# Mutations in a nanobody designed against a HicB family protein

The starting design is a 112-residue nanobody modelled against a HicB family protein from Cyanophyceae. It lays CDR2 across the target's strands, while CDR3 reaches toward a neighbouring helix. All structures and binding effects described here are computed, and none has been measured.

Target sequence: MKLSIELDTEEDGRFIAAVPEIPGVLVYGFTQQEAIAKAQALALRVLAEQVEHGEATQQLLTLFRLPPELATESIASTST

Starting nanobody: EVQLVESGGGLVQAGGSLRLSCVASGIISSDNAMAWYRQPPGNERDWVATIIGKRTRYADSVKGRFTVSRDNAKNTLYLQMNSLEPEDTATYYCWDQKHLIWGQGTLVTVSS

Here is the predicted structure of the unmutated complex.
Amino acid sequence: MKLSIELDTEEDGRFIAAVPEIPGVLVYGFTQQEAIAKAQALALRVLAEQVEHGEATQQLLTLFRLPPELATESIASTST
Amino acid sequence: EVQLVESGGGLVQAGGSLRLSCVASGIISSDNAMAWYRQPPGNERDWVATIIGKRTRYADSVKGRFTVSRDNAKNTLYLQMNSLEPEDTATYYCWDQKHLIWGQGTLVTVSS
Repeated sequence: MKLSIELDTEEDGRFIAAVPEIPGVLVYGFTQQEAIAKAQALALRVLAEQVEHGEATQQLLTLFRLPPELATESIASTST
Repeated sequence: EVQLVESGGGLVQAGGSLRLSCVASGIISSDNAMAWYRQPPGNERDWVATIIGKRTRYADSVKGRFTVSRDNAKNTLYLQMNSLEPEDTATYYCWDQKHLIWGQGTLVTVSS
């Protein structure tokens, strides 16, 4: 799983960062690095919410290796 | 403590227009993004539009037809939907980036 950062500038000189794979992520920063870091942090918080609510994509879930005893059994996802 | 309440959904014929509202119970800032998402029946939630400051972004499927705006004095986010198509049928959700909260959703049904 790979997330992208798009960076742009506002008319007032602030930087704005976006994560296209998570389109709601759009943040300001006073520097490029601040905007990037805020976008990265927000993207991770959005993904965490998806995991907590059983809405995470398979790509996200495969960042983790399950215990072997669970990898051969189906673990039913509970929709909320 | 911030709550979001969407309204303005309903049944509309293709080609019609509808304006959705999202009222926030707390103060919202133009320095933090707010967004509209929609969930078509039986499908995942899709991003529709985002506003931060004066900057707006739109999904390709709605670009040119939908306009997001915000009235900070009224703590209200709007989505003006024009030239509606049956594919726009969905529950529309307001999202506040700062607090990572969703509204309850408002159903929009577009009939042919």

Numbering runs sequentially along each chain and follows no antibody scheme. In CDR2, T50, I52 and R57 gather around target L26, with I52 also resting against target Y28. In CDR3, W95 covers target G24 and V46, Q97 hydrogen-bonds to the backbone of target L26 and touches L42, and L100 leans on target R45. Framework W47 sits against target P23. Salt bridges surround this patch, joining binder D31 to target R14, binder R55 to target D8 and E10, binder R57 to target E6, and binder R45 to target E55.

Each variant is made from the best design so far, called the reference, and compared with it.

1. Introduced into the starting design, T50D produces a predicted loss in binding. The threonine rests against target L26, whereas the aspartate variant cannot be placed reliably on the target. A charge beside that leucine is probably costly to bury, and T50 stays.

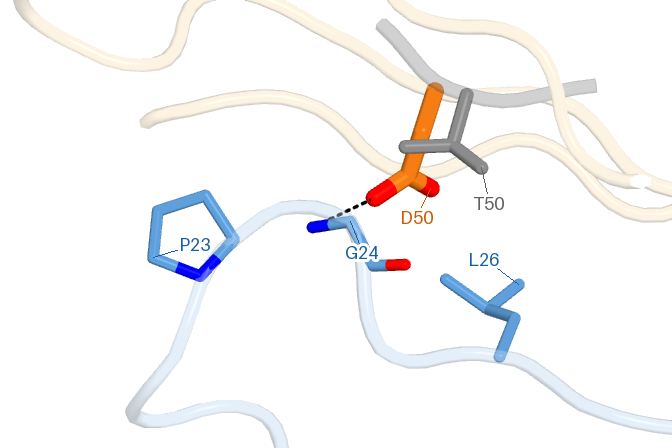
Binder T50D beside target P23, G24 and L26, with the old side chain in gray, the new one in orange and target residues in blue. Only one of the repeated predictions is pictured each time, with dashes for its possible hydrogen bonds; the description keeps to bonds found in a majority of the models.

2. One would expect the S30N variant to bind about as tightly as the reference. Serine and asparagine both merely graze target Y28, so this CDR1 position seems too peripheral for the exchange to matter. The mutation is not kept.

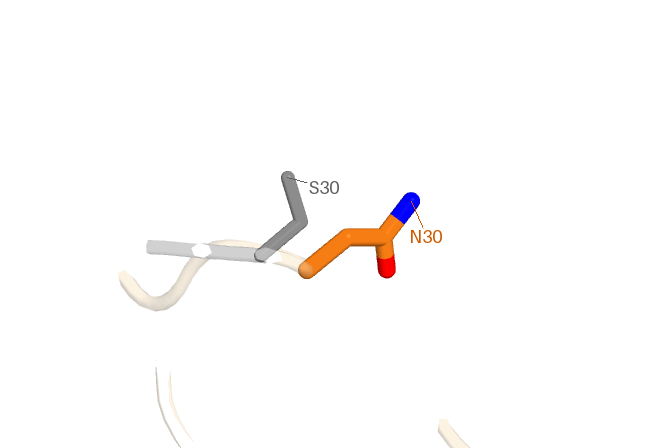
Binder S30N, with no target residue near enough to draw.

3. With G53D in place, predicted binding rises. The glycine in CDR2 hardly reaches target Y28, but the aspartate lies against that ring and forms a salt bridge with target R14. These gains appear to outweigh the like charge of nearby target D12. Elsewhere, binder L100 picks up target E49, and binder R55 loses a hydrogen bond to the backbone of target T9. This variant becomes the reference.

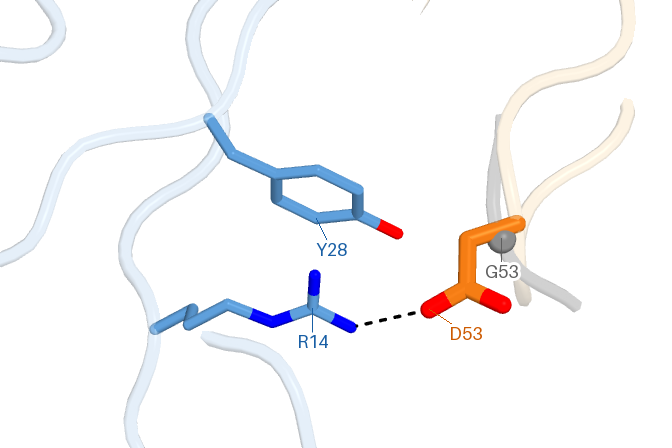
Binder G53D with target R14 and Y28.

4. For the T50L+L100F variant, the computed affinity improves. L50 keeps the contacts with target G24 and L26 that threonine makes in the reference, but gives up a hydrogen bond to the backbone of target P23. F100 spreads along the target helix, adding L42 and V46 to the leucine's R45 and E49. Binder Q97 gains a hydrogen bond to the backbone of target G24, and binder W102 gains one to target E49, while binder I52 and W95 lose touch with target V27 and V46, respectively. Broader hydrophobic burial is a plausible cause, though neither mutation can take the credit alone. Both are carried forward.

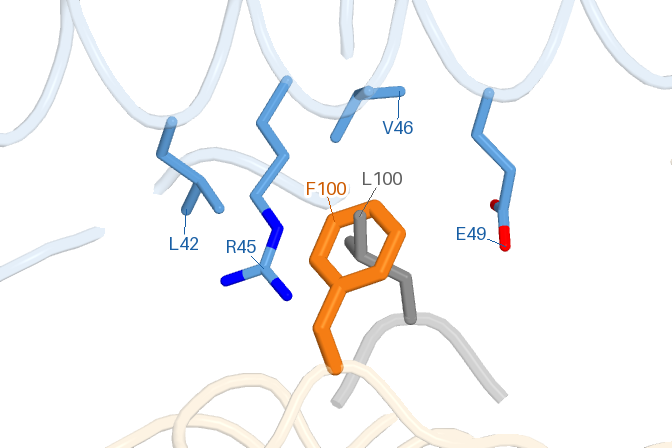
Binder L100F with target L42, R45, V46 and E49.

5. Introduced into the reference, D31V produces essentially no net change in modelled binding. The salt bridge to target R14 disappears, and the valine only brushes R14 and Y28. Perhaps the bridge is dispensable because binder D53 also pairs with that arginine. The reference keeps D31.

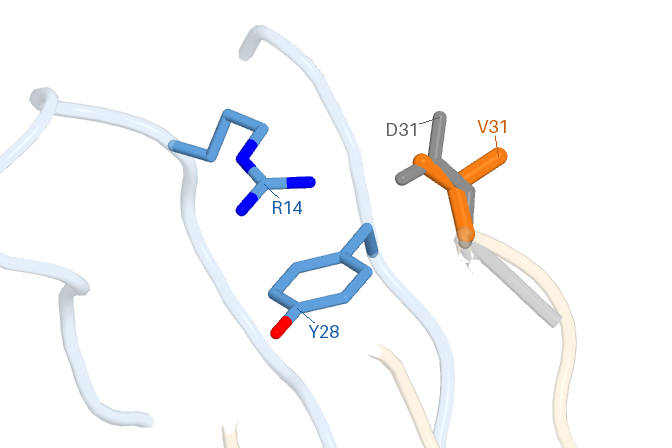
Binder D31V with target R14 and Y28.

6. One would expect the D53E+F100G variant to bind far more weakly than the reference. No dependable pose emerges, so its contacts cannot be read. Glycine removes the ring that covers the target helix, and glutamate lengthens the side chain that meets target R14 and Y28. Losing the ring looks the more drastic change, but the two effects are not separated. Neither mutation is kept.

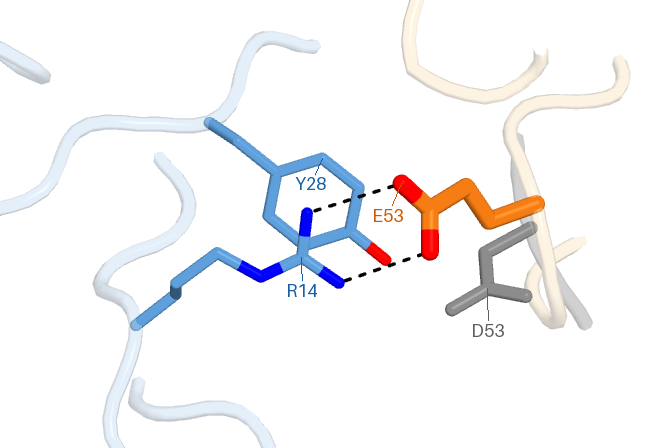
Binder D53E with target R14 and Y28.

7. With I52G in place, predicted binding falls. Isoleucine lies against target L26 and Y28, while glycine scarcely reaches Y28. The surroundings shift too: the salt bridges from binder D31 and R45 are lost, as is the contact between binder R57 and target L26. New interactions, including a backbone hydrogen bond from binder D53 to target Y28 and a salt bridge from binder K54 to target E11, apparently cannot replace the missing packing. I52 stays.

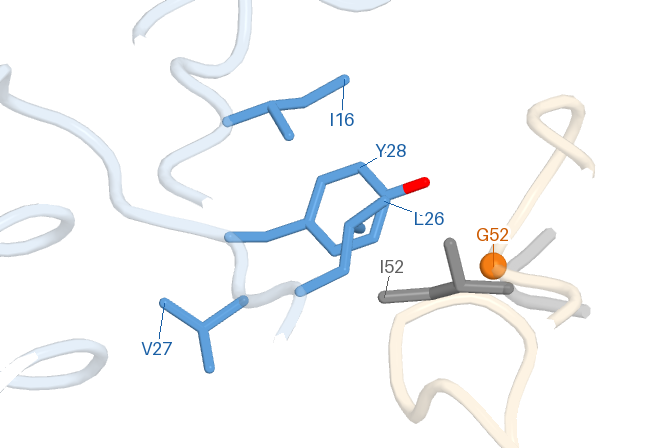
Binder I52G with target I16, L26, V27 and Y28.

8. For the L50T+Q97N variant, the computed affinity declines. Threonine recovers its hydrogen bond to the backbone of target P23 but leaves G24. Asparagine still touches target L42, yet loses both of the glutamine's hydrogen bonds to the backbone of target G24 and L26, presumably because it is one methylene shorter. Binder W95 gains contact with target L42 and V46 without making up the difference. Either mutation could be responsible, and both are dropped.

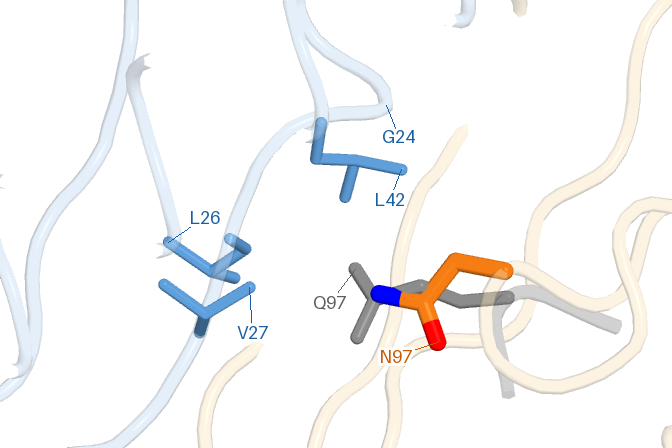
Binder Q97N with target G24, L26, V27 and L42.

9. Introduced into the reference, F100W produces a large predicted loss in binding. Tryptophan meets the same helix residues as phenylalanine and even hydrogen-bonds to target E49. However, binder W102 loses its own bond to E49, binder W95 comes off target G24, and binder D31 trades its salt bridge for contact with target Y28. The larger ring may fit only by unsettling its neighbours. F100 stays.

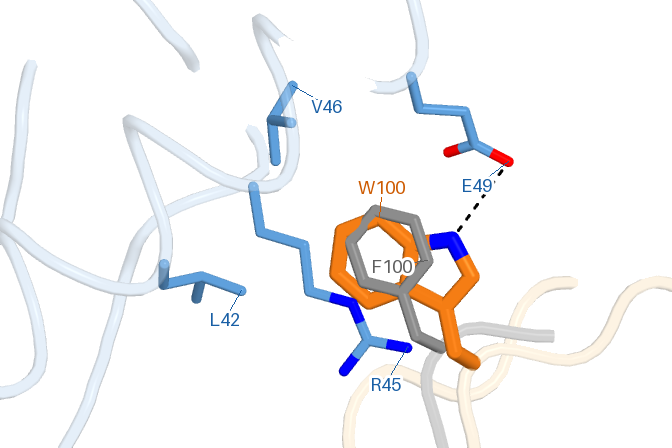
Binder F100W with target L42, R45, V46 and E49.

10. One would expect the F100H variant to bind much more weakly than the reference. Histidine keeps only target R45, letting go of L42, V46 and E49. The salt bridges from binder D31 and R45 also vanish, along with the contact between binder W95 and target G24. A smaller, more polar ring seems a poor match for the helix's hydrophobic face, and the reference is unchanged.

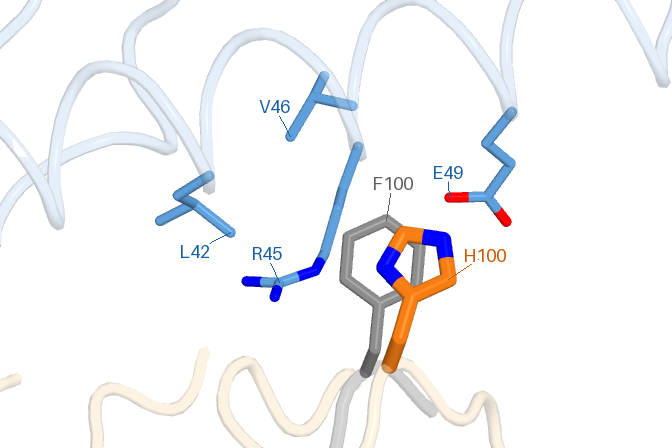
Binder F100H with target L42, R45, V46 and E49.

11. With W95Y in place, modelled binding falls sharply. The tryptophan lies over target G24, where the absence of a side chain leaves backbone accessible to a broad, flat ring. The tyrosine variant has no trustworthy pose, so it is only a guess that its smaller ring covers this spot inadequately. W95 is retained.

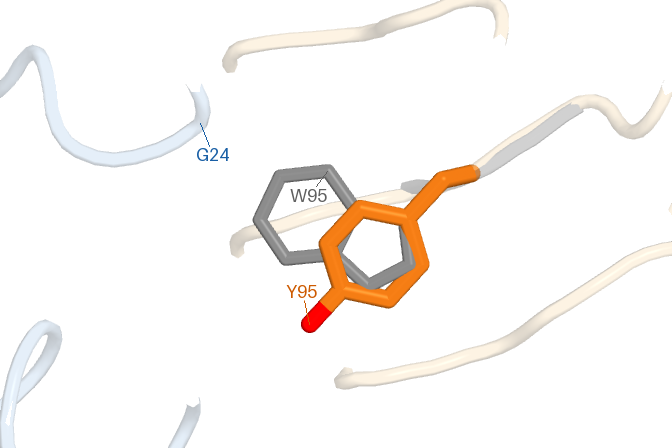
Binder W95Y near target G24, with the variant laid onto the reference's pose.

12. For the L50F variant, the predicted affinity declines steeply. Phenylalanine touches target G24 and L26 just as leucine does. The only contact lost is the bridge from binder D31 to target R14, which D31V removes without apparent cost, so the contacts do not explain this result. The ring may simply be too bulky here, and L50 stays.

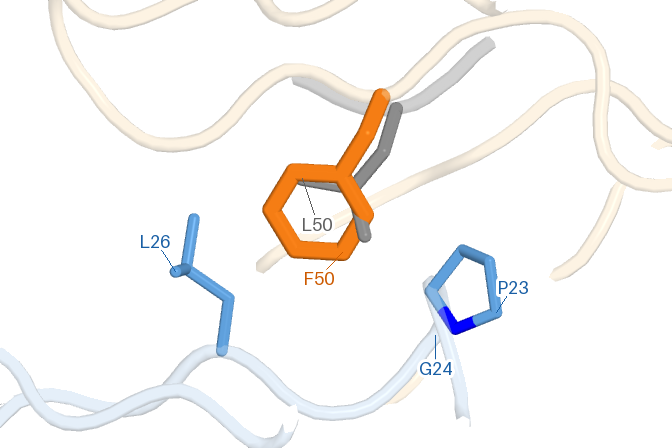
Binder L50F with target P23, G24 and L26.

13. Introduced into the reference, W95D produces a large loss in computed binding. A short, charged side chain replaces the ring over target G24, and the nanobody's placement becomes uncertain. Together with W95Y, this suggests that the site depends on tryptophan's size and largely nonpolar surface. The mutation is discarded.

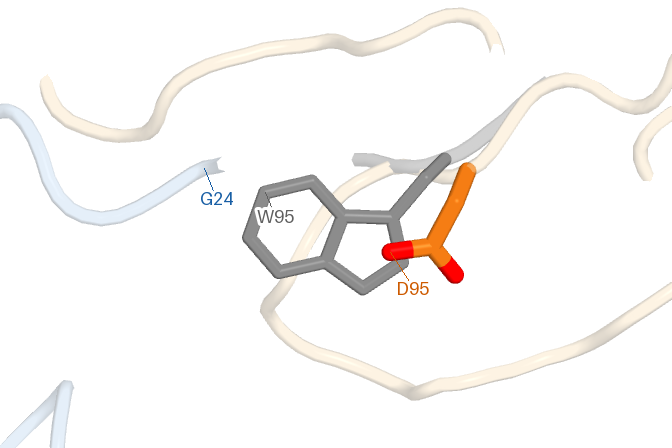
Binder W95D with target G24.

14. One would expect the R57F variant to bind far more weakly than the reference. Both side chains rest against target L26, and again only the salt bridge from binder D31 disappears, which hardly accounts for such a drop. Arginine may suit the acidic surroundings better, although its bridge to target E6 in the starting design is absent from the reference. R57 stays.

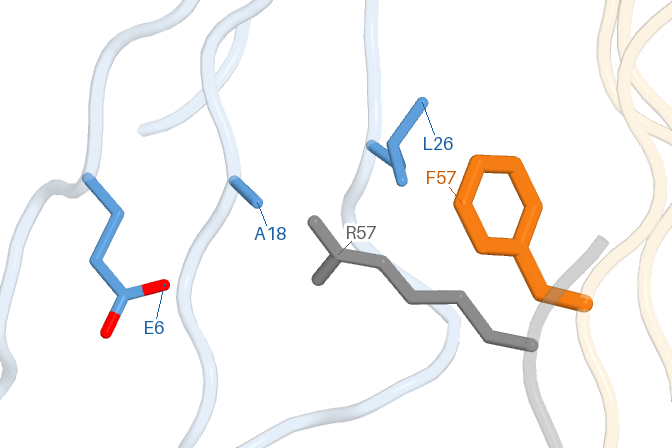
Binder R57F with target E6, A18 and L26.

15. With I52W in place, predicted binding falls a long way. Isoleucine fits against target L26 and Y28, whereas the tryptophan variant settles into no convincing position. The likeliest reading is that an indole overfills the space over this strand. The mutation is not kept.

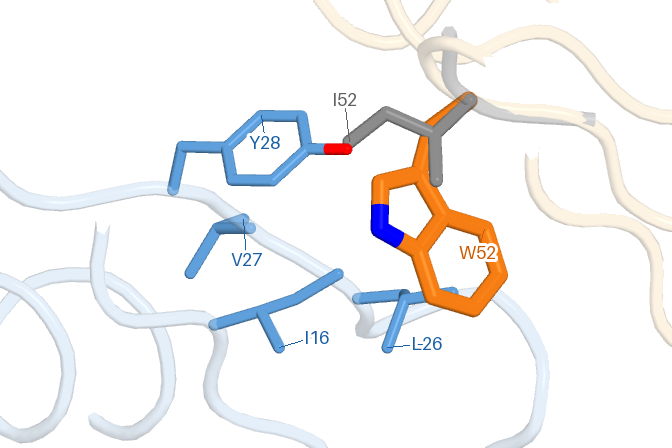
Binder I52W near target I16, L26, V27 and Y28, with the variant laid onto the reference's pose.

16. For the I52L variant, the modelled affinity improves. Leucine keeps target L26 and Y28 and adds V27, while binder W95 gains contact with target L42. Since glycine and tryptophan both fare worse, the site appears to prefer a medium-sized aliphatic chain, with leucine's branching fitting better than isoleucine's. This mutation is carried forward.

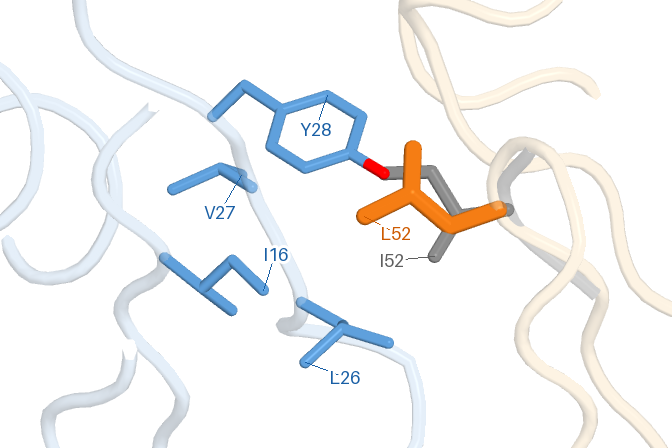
Binder I52L with target I16, L26, V27 and Y28.

The best design overall is T50L+I52L+G53D+L100F. It is predicted to bind far better than the starting nanobody, with moderate confidence in the modelled interface.

Final nanobody: EVQLVESGGGLVQAGGSLRLSCVASGIISSDNAMAWYRQPPGNERDWVALILDKRTRYADSVKGRFTVSRDNAKNTLYLQMNSLEPEDTATYYCWDQKHFIWGQGTLVTVSS

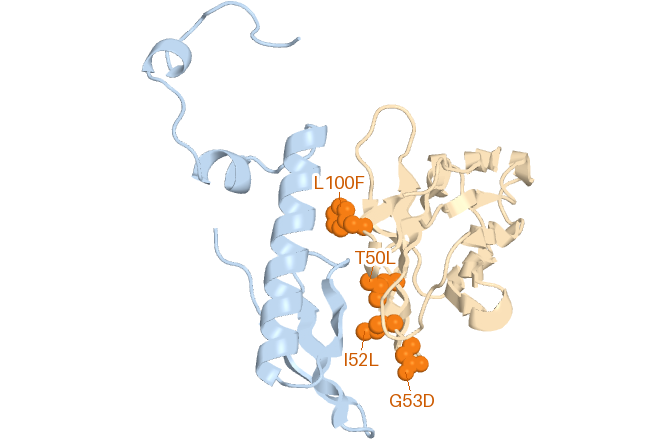
The whole final complex, with the target in pale blue, the binder in pale orange and the side chains that differ from the start as orange spheres.

Against this target, the predictions favor closely sized hydrophobic side chains on two surfaces. Over target G24 to Y28, they favor leucines at binder positions 50 and 52 and tryptophan at 95. On the helix, they favor phenylalanine at binder position 100, spanning target L42, R45, V46 and E49.

Around that core, the favored polar residues are binder D53, paired with target R14, and binder R57, beside target L26. Binder Q97 is probably worth keeping for its hydrogen bonds to the target backbone, though it is never changed alone. Binder R55 and R45 pair with the target's acidic patches at D8/E10 and E49/E55, but their contributions are untested. Binder positions 30 and 31 tolerate the substitutions tried.

The predictions argue against removing the side chain at binder position 52, putting aspartate at 50 or 95, using smaller, more polar rings at 95 or 100, and replacing R57 with phenylalanine. They also argue against extra bulk: phenylalanine at 50 and tryptophan at 52 or 100 all bring large predicted losses, even where the local contacts look intact.